The target was the ABATE domain-containing protein from Streptomyces sp. NBC_00178; the sequence used may be a single domain of it. The binder was a minibinder of 65 residues. No binding was measured: the structures and every effect on affinity described here are model predictions.

Target sequence: MHAFAGGAPALDFAGTLRYRHRSEPREDMHSPLALSVWFRESGILDRDIPCDAADLREAWTLREAVYHLILAKMSDRTPDQGTLTLVNDYARRPAPVPQLTPDGQRHVVDPSAAQAFAAIAQDTVSVLGGPEAALLKECGNPECSQVYIDRSRGSRREWCAMDPCGNKIKAAAYRARKRMNALKAASTRSR

The site combined a helical face with neighboring loops. The helices supplied target residues Ala53, Ala54, Leu56, Arg57, Trp60, Thr61, Arg63, Glu64, Tyr67, His68, Leu71 and Thr83. The loops supplied Leu17, Arg20, His21, Arg22, Ser23, Glu24, Pro25, Glu27, Arg77 and Asp80, and a strand added Glu138. The surface was therefore rich in charge, with nonpolar patches around Trp60 and Pro25.

Starting binder sequence: MSKEERKKIYEEIIEELQKIRDSLRRIIEKLEENGLADEDLEIFWRLFVSISHIEYIIRRLYKLM

Modelled complex:
Amino acid sequence: MHAFAGGAPALDFAGTLRYRHRSEPREDMHSPLALSVWFRESGILDRDIPCDAADLREAWTLREAVYHLILAKMSDRTPDQGTLTLVNDYARRPAPVPQLTPDGQRHVVDPSAAQAFAAIAQDTVSVLGGPEAALLKECGNPECSQVYIDRSRGSRREWCAMDPCGNKIKAAAYRARKRMNALKAASTRSR
Amino acid sequence: MSKEERKKIYEEIIEELQKIRDSLRRIIEKLEENGLADEDLEIFWRLFVSISHIEYIIRRLYKLM
């Protein structure tokens, strides 16, 4: 199960290489199957599709290009020309075509990895070339490399919503310890 | 060392790192062009990670200037 903390598909896609600056980053798109699941879980496609090693390499290539453009925008630096051309070329391609079924479900016409990549590139252009580019933030955890859109009032959000960055793991561990202590205390008293 | 000398040194280091990054990109292209990219996906993935780490170093160096 993939994590979606960026607030836009382009940012979620870039975030699939987690802890990017560690000596061993974590790769969430580690196989063609994981890529297929990401397309469905992200909502870009409506179902799992067959993916192969070439699709996976293409995904990694596009992800690194998207991440480069995100950082260039946040730094007010001119992006690498080849990287910009690559993403713009993907953005020209056909994106998923959604239909509404008679029973009210979303269905994508003849879904493919190529359509998903086009949608990701188009979202990259929309985010970086639009008004929300000013809301881009890096997660406050220095080891986390997630970039997200802070839509909160007053720009108050400091962390991506991913575990462990929001203290979710610490909070869950704390609650588990409290439950265990309460059970021990109850067992002792019932004697 | 003057601030101008220090900045020049960092610029030179960044230029060398950019050359290394560009060489890694050419290696990726060579694997793709010769149909060898699927021989070991771990190699391909690590080339991208290496490029990402070089770009991170460059980003850190710019902050020091």

In the starting model, helix 2 of the binder carried most of the interface. Its Leu41, Phe44, Trp45 and Phe48 gathered around target Trp60, while Val49 lay against target Pro25 and Tyr56 against target His21. Salt bridges, which pair opposite charges, joined binder Arg25 to target Asp80, Glu32 and Asp38 to target Arg57, Arg46 to target Glu24, and Arg59 to target Glu138. Each variant below was built on the template, the best design so far, and replaced it only if it was predicted to be better.

The first variant changed valine 49 to aspartate, in the middle of helix 2. It was predicted to be severely damaging, and the template was kept. Val49 had rested against target Pro25, a nonpolar pairing. The model gave no reliable placement for the variant, so its new contacts could not be read. A likely reason is that a charged side chain replaced a nonpolar one beside proline.

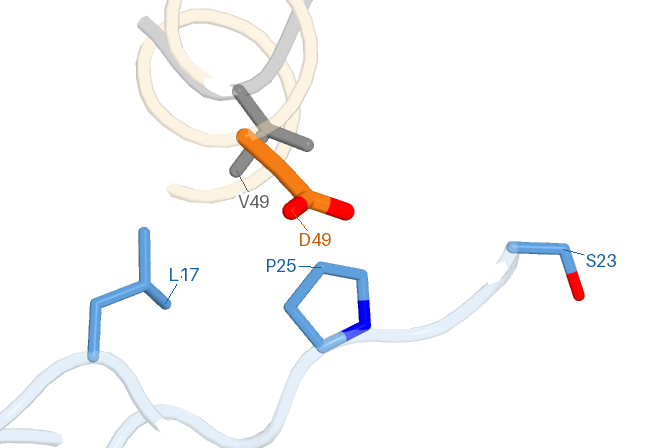
Valine 49 to aspartate, with the old side chain in gray, the new one in orange and target residues Leu17, Ser23 and Pro25 in blue. Throughout, dashed lines are the polar contacts of just the one model drawn; the text goes by what most predictions agree on, which may be fewer bonds.

Next, tyrosine 62 was changed to glutamate near the end of helix 2. The change was predicted to be tolerated, with no clear gain or loss, so the template stayed. Tyr62 had packed against target Arg77 and hydrogen-bonded to it; Glu62 formed a salt bridge with the same arginine. One favorable interaction seems to have stood in for another.

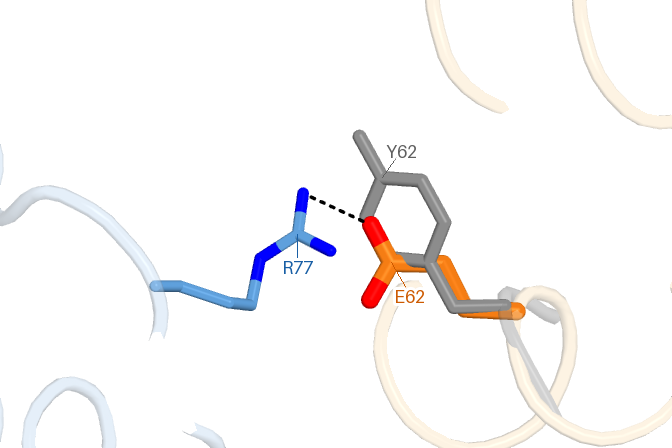
Tyrosine 62 to glutamate, shown beside target Arg77.

Two changes came together in the following variant: alanine 37 to aspartate, in the loop before helix 2, and histidine 53 to tyrosine, within that helix. The pair underperformed the template by a wide margin in silico and was dropped. Asp37 kept the packing on target Arg57 and added a salt bridge. Tyr53 still hydrogen-bonded to the target backbone, now at Arg22 and Ser23 rather than Arg20 and Arg22, and packed on Arg22 and Pro25. Elsewhere, the salt bridges from binder Glu32 to target Arg57 and from binder Arg46 to target Glu24 disappeared, as did Leu41's contact with target Ala53. Those losses may have outweighed the local gains, but the two changes cannot be judged separately.

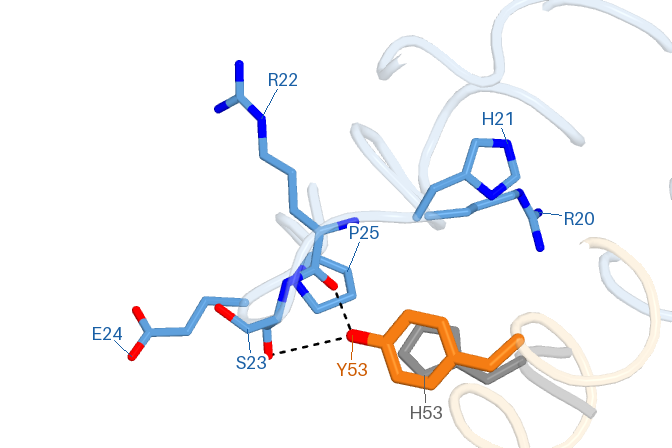
Histidine 53 to tyrosine, with target residues Arg20, His21, Arg22, Ser23, Glu24 and Pro25.

Tryptophan 45 to leucine, a change early in helix 2, was expected to reduce affinity, and the template was retained. Trp45 had packed on target Leu17, Glu27 and Trp60 and hydrogen-bonded to Glu27. Leu45 still touched Glu27 and Trp60, but lost Leu17 and the hydrogen bond. Leucine is smaller and cannot hydrogen-bond through its side chain, which probably accounts for much of the drop.

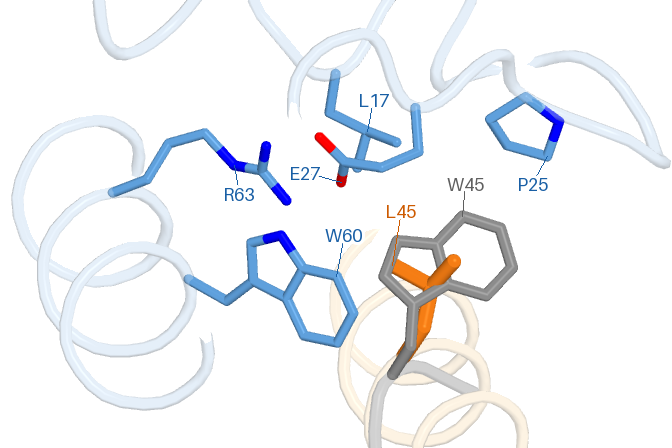
Tryptophan 45 to leucine, with target residues Leu17, Pro25, Glu27, Trp60 and Arg63.

In the next variant, serine 52 of helix 2 became tryptophan. This was predicted to be strongly damaging, and the template did not change. Ser52 had made a hydrogen bond to target Arg20. No dependable position was modelled for the variant, so the contacts do not explain the result; the great increase in side-chain size is a plausible cause.

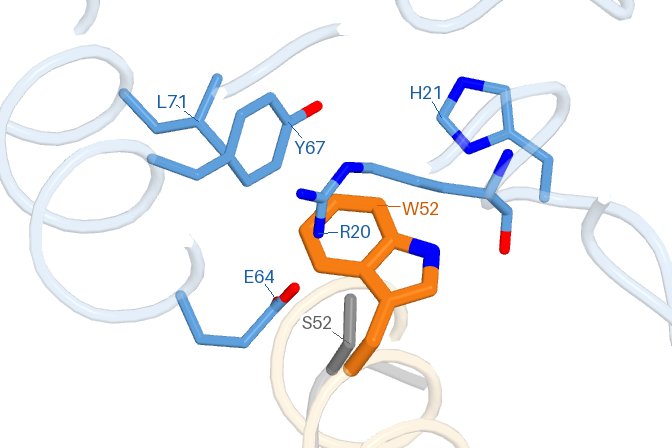
Serine 52 to tryptophan, with target residues Arg20, His21, Glu64, Tyr67 and Leu71.

Aspartate 38 to isoleucine, in the loop, was then combined with phenylalanine 44 to glutamate, in helix 2. Together they performed about as well as the template in silico and were not carried forward. Ile38 gave up the salt bridge with target Arg57 and packed on target Ala53 and Ala54. Glu44 kept contact with Arg57 but left Trp60. Nearby, binder Glu32 gained packing on Arg57 and a hydrogen bond to target Thr61, while Leu41 lost its contact with Arg57 and Tyr62 its hydrogen bond to Arg77. The gains and losses may simply have balanced.

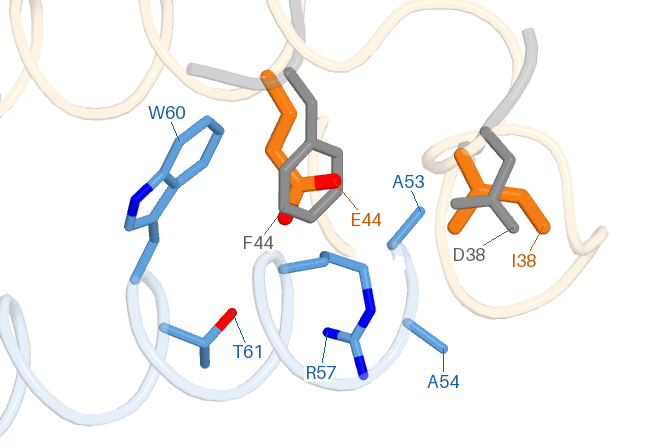
Aspartate 38 to isoleucine and phenylalanine 44 to glutamate, with target residues Ala53, Ala54, Arg57, Trp60 and Thr61.

Position 44 was changed again, this time from phenylalanine to asparagine, along with glutamate 55 to aspartate farther along helix 2. The pair was predicted to be damaging, and the template remained. Asn44 kept the contact with target Arg57 but lost Trp60. Residue 55 made only marginal contact with target His68 before and after, and binder Tyr62 lost its hydrogen bond to target Arg77. Asparagine offers neither a nonpolar surface nor a charge to pair with Arg57, which may have mattered, although the pair was not separated.

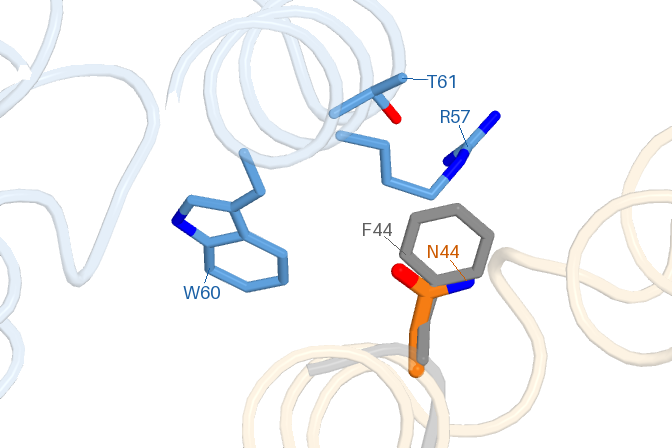
Phenylalanine 44 to asparagine, with target residues Arg57, Trp60 and Thr61.

Glutamate 32 to isoleucine, near the end of helix 1, was paired with serine 52 to asparagine in helix 2. This variant was expected to enhance affinity and became the new template. Ile32 gave up the salt bridge with target Arg57, keeping only slight contact with Arg57 and Thr61. Asn52 preserved the hydrogen bond to target Arg20 and added one to Glu64, and binder His53 gained packing on target Ser23. Several other contacts were lost: Leu41 with Arg57, Phe44 with Trp60, and Tyr62's hydrogen bond to Arg77. Asparagine's extra polar contact may have helped, but credit cannot be assigned to either change.

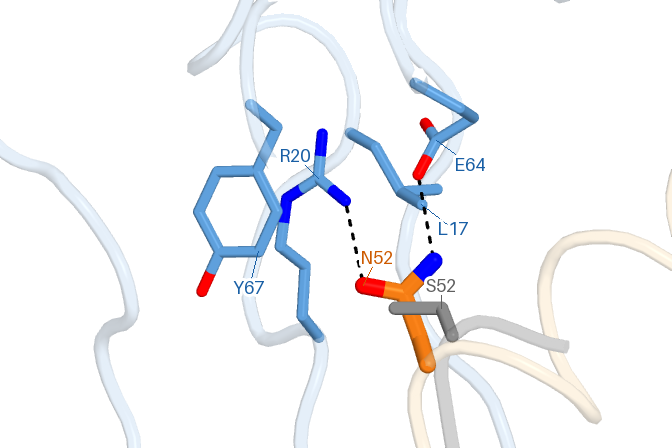
Serine 52 to asparagine, with target residues Leu17, Arg20, Glu64 and Tyr67.

On this template, arginine 46 in helix 2 was changed to glycine. The variant was predicted to be damaging and was set aside. Arg46 had formed a salt bridge with target Glu24; Gly46, having no side chain, made no lasting contact with the target. Loss of that charge pairing is the simplest explanation.

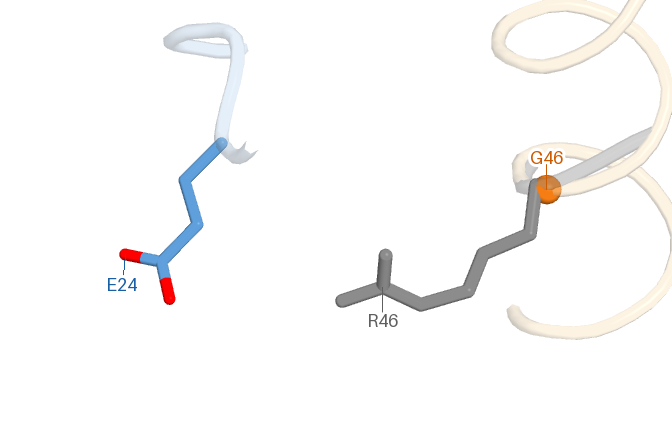
Arginine 46 to glycine, shown beside target Glu24.

Aspartate 40 to asparagine, in the loop, and tyrosine 62 to arginine, in helix 2, were introduced together. The pair outperformed the template in silico and replaced it. Residue 40 had no stable target contact in either form. Arg62 kept the packing on target Arg77 despite placing two positive charges close together, and binder Arg25 gained packing on target Asp80. The contacts do not clearly explain the improvement, since like charges would normally count against it.

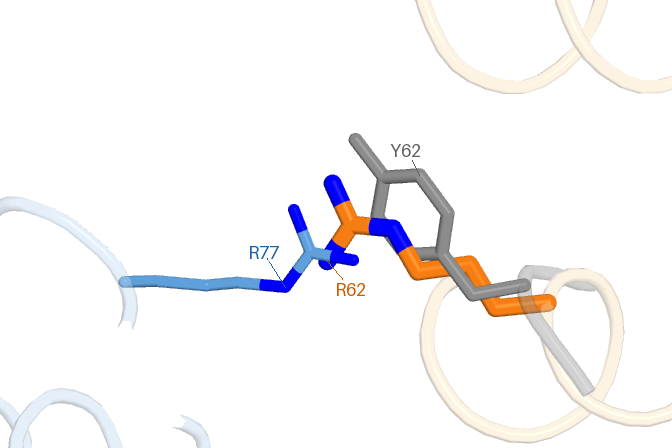
Tyrosine 62 to arginine, shown beside target Arg77.

Phenylalanine 48 to arginine, at the center of helix 2, came next. It was predicted to be severely damaging, leaving the template in place. Phe48 had packed on target Trp60, Thr61 and Glu64. The variant's pose was too uncertain to interpret, but replacing an aromatic side chain with a charged one beside Trp60 probably cost nonpolar contact.

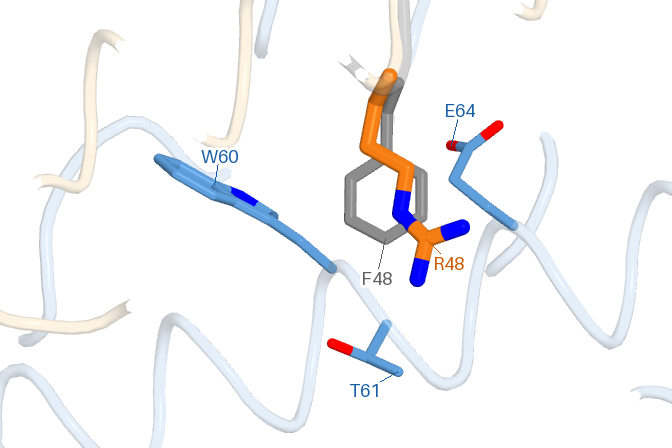
Phenylalanine 48 to arginine, with the variant laid onto the earlier design's pose and target residues Trp60, Thr61 and Glu64 drawn.

Two prolines were then placed in helix 2, through leucine 41 to proline and arginine 62 to proline. The variant was expected to reduce affinity and was not kept. Leu41 had packed on target Ala53 and Trp60, whereas Pro41 only grazed Trp60. Pro62 lost the contact with target Arg77. The reduced packing at both ends probably contributed, in proportions that remain unknown.

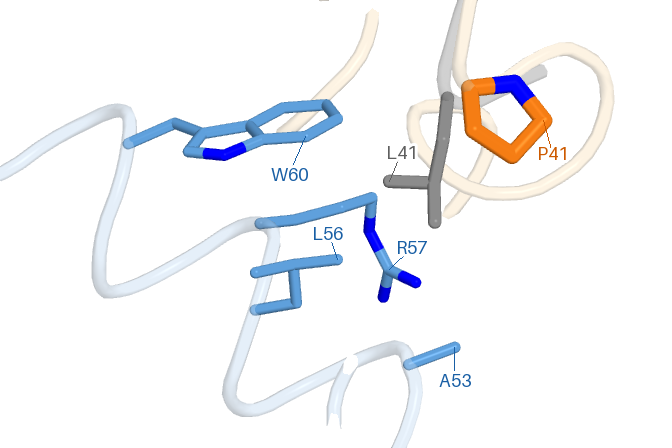
Leucine 41 to proline, with target residues Ala53, Leu56, Arg57 and Trp60.

Arginine 46 to leucine was combined with arginine 62 to glutamine, both in helix 2. The pair was predicted to be strongly damaging, so the template stood. Leu46 lost the salt bridge with target Glu24, and Gln62 no longer held target Arg77. Binder Arg25 also lost its packing on target Asp80. Leucine cannot pair with Glu24's charge, which likely explains part of the decline; the share due to Gln62 is unclear.

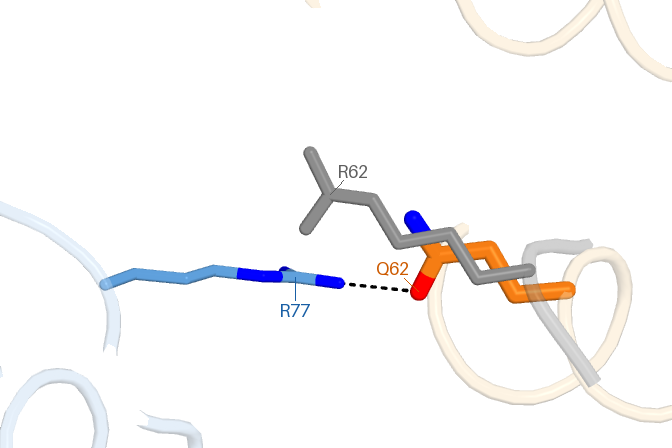
Arginine 62 to glutamine, shown beside target Arg77.

Tyrosine 56 to glutamate, a single change in the second half of helix 2, was predicted to be severely damaging and was rejected. Glu56 kept the packing on target His21 and even gained a hydrogen bond to it. Asn52 and His53 of the binder also gained contacts, with target Arg20 and the backbone of Ser23. Against this, binder Arg25 lost packing on target Asp80, Trp45 lost Leu17, and Arg46 lost its salt bridge with Glu24. Those distant losses, more than anything at His21, may account for the result.

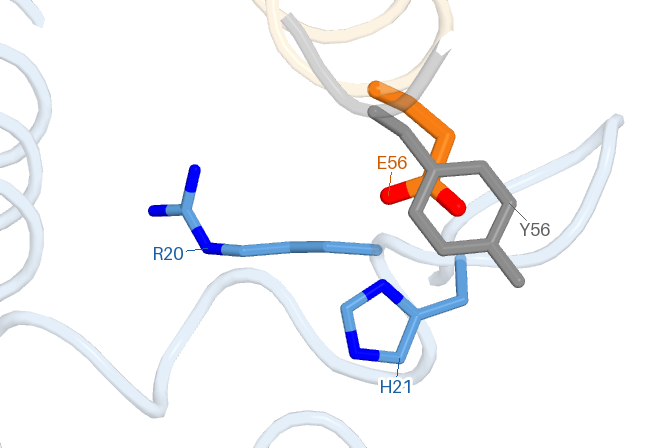
Tyrosine 56 to glutamate, with target residues Arg20 and His21.

The next variant joined asparagine 52 to glutamine with tyrosine 56 to histidine. It fell far below the template in silico, and neither change was adopted. Gln52 bonded to target Arg20 and His21 and packed on Arg20, but lost Glu64. His56 packed on and hydrogen-bonded to target His21. Binder Arg25 lost its packing on target Asp80, and His53 its packing on His21. The loss of Asn52's link to Glu64 may have contributed, but the effects of the two changes remain entangled.

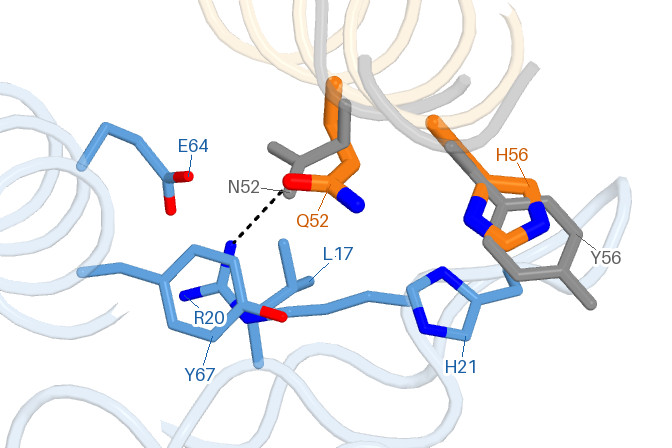
Asparagine 52 to glutamine and tyrosine 56 to histidine, with target residues Leu17, Arg20, His21, Glu64 and Tyr67.

Phenylalanine 44 to leucine, in helix 2, was predicted to be advantageous and became the template. Both side chains packed on target Arg57, and the only other difference was the loss of binder His53's packing on target His21. The contacts therefore do not account for the gain; a smaller nonpolar side chain may simply fit better here.

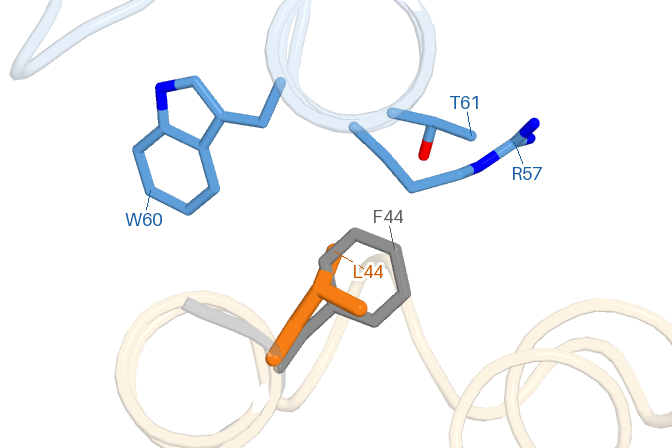
Phenylalanine 44 to leucine, with target residues Arg57, Trp60 and Thr61.

That variant was the best design overall. It carried isoleucine 32, asparagine 40, leucine 44, asparagine 52 and arginine 62, and was predicted to be far better than the starting binder, with a confidently modelled interface.

Final binder sequence: MSKEERKKIYEEIIEELQKIRDSLRRIIEKLIENGLADENLEILWRLFVSINHIEYIIRRLRKLM

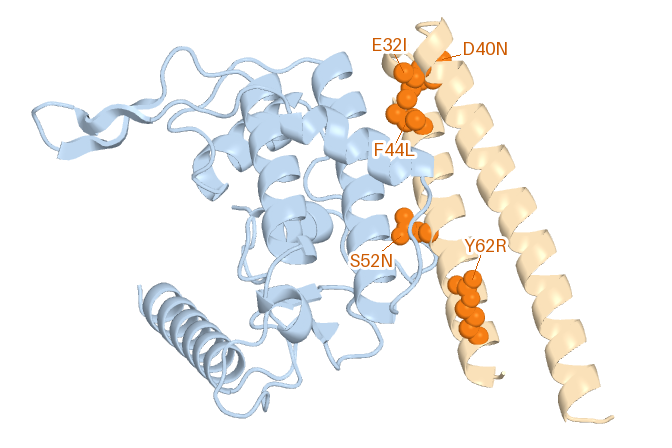
The whole final complex, with the target in pale blue, the binder in pale orange and the side chains that differ from the start as orange spheres.

The predictions favor a binder whose helix 2 sets a nonpolar core against target Trp60 and Pro25. Position 48 should stay aromatic and position 49 nonpolar, since a charge at either was strongly disfavored. Tryptophan suited position 45, where it also reached Leu17 and Glu27. Leucine was the best choice tried at position 44, beside Arg57.

Around this core, position 46 needs a positive charge to meet Glu24. Position 52 favors a modest polar side chain that can reach Arg20 and Glu64; tryptophan was strongly disfavored, while asparagine's benefit and glutamine's failure were each seen only alongside another change. Tyrosine is the safest choice at position 56, because glutamate failed there despite its new bond to His21.

Other lessons are less certain. Isoleucine 32, asparagine 40 and arginine 62 belong to favored pairs, so their separate value is unknown. Near Arg77, a matching charge was not decisive: glutamate was merely tolerated at position 62, and arginine appeared in a better design. The predictions advise against oversized or charged replacements in the nonpolar core, and against judging a change by its local contacts alone.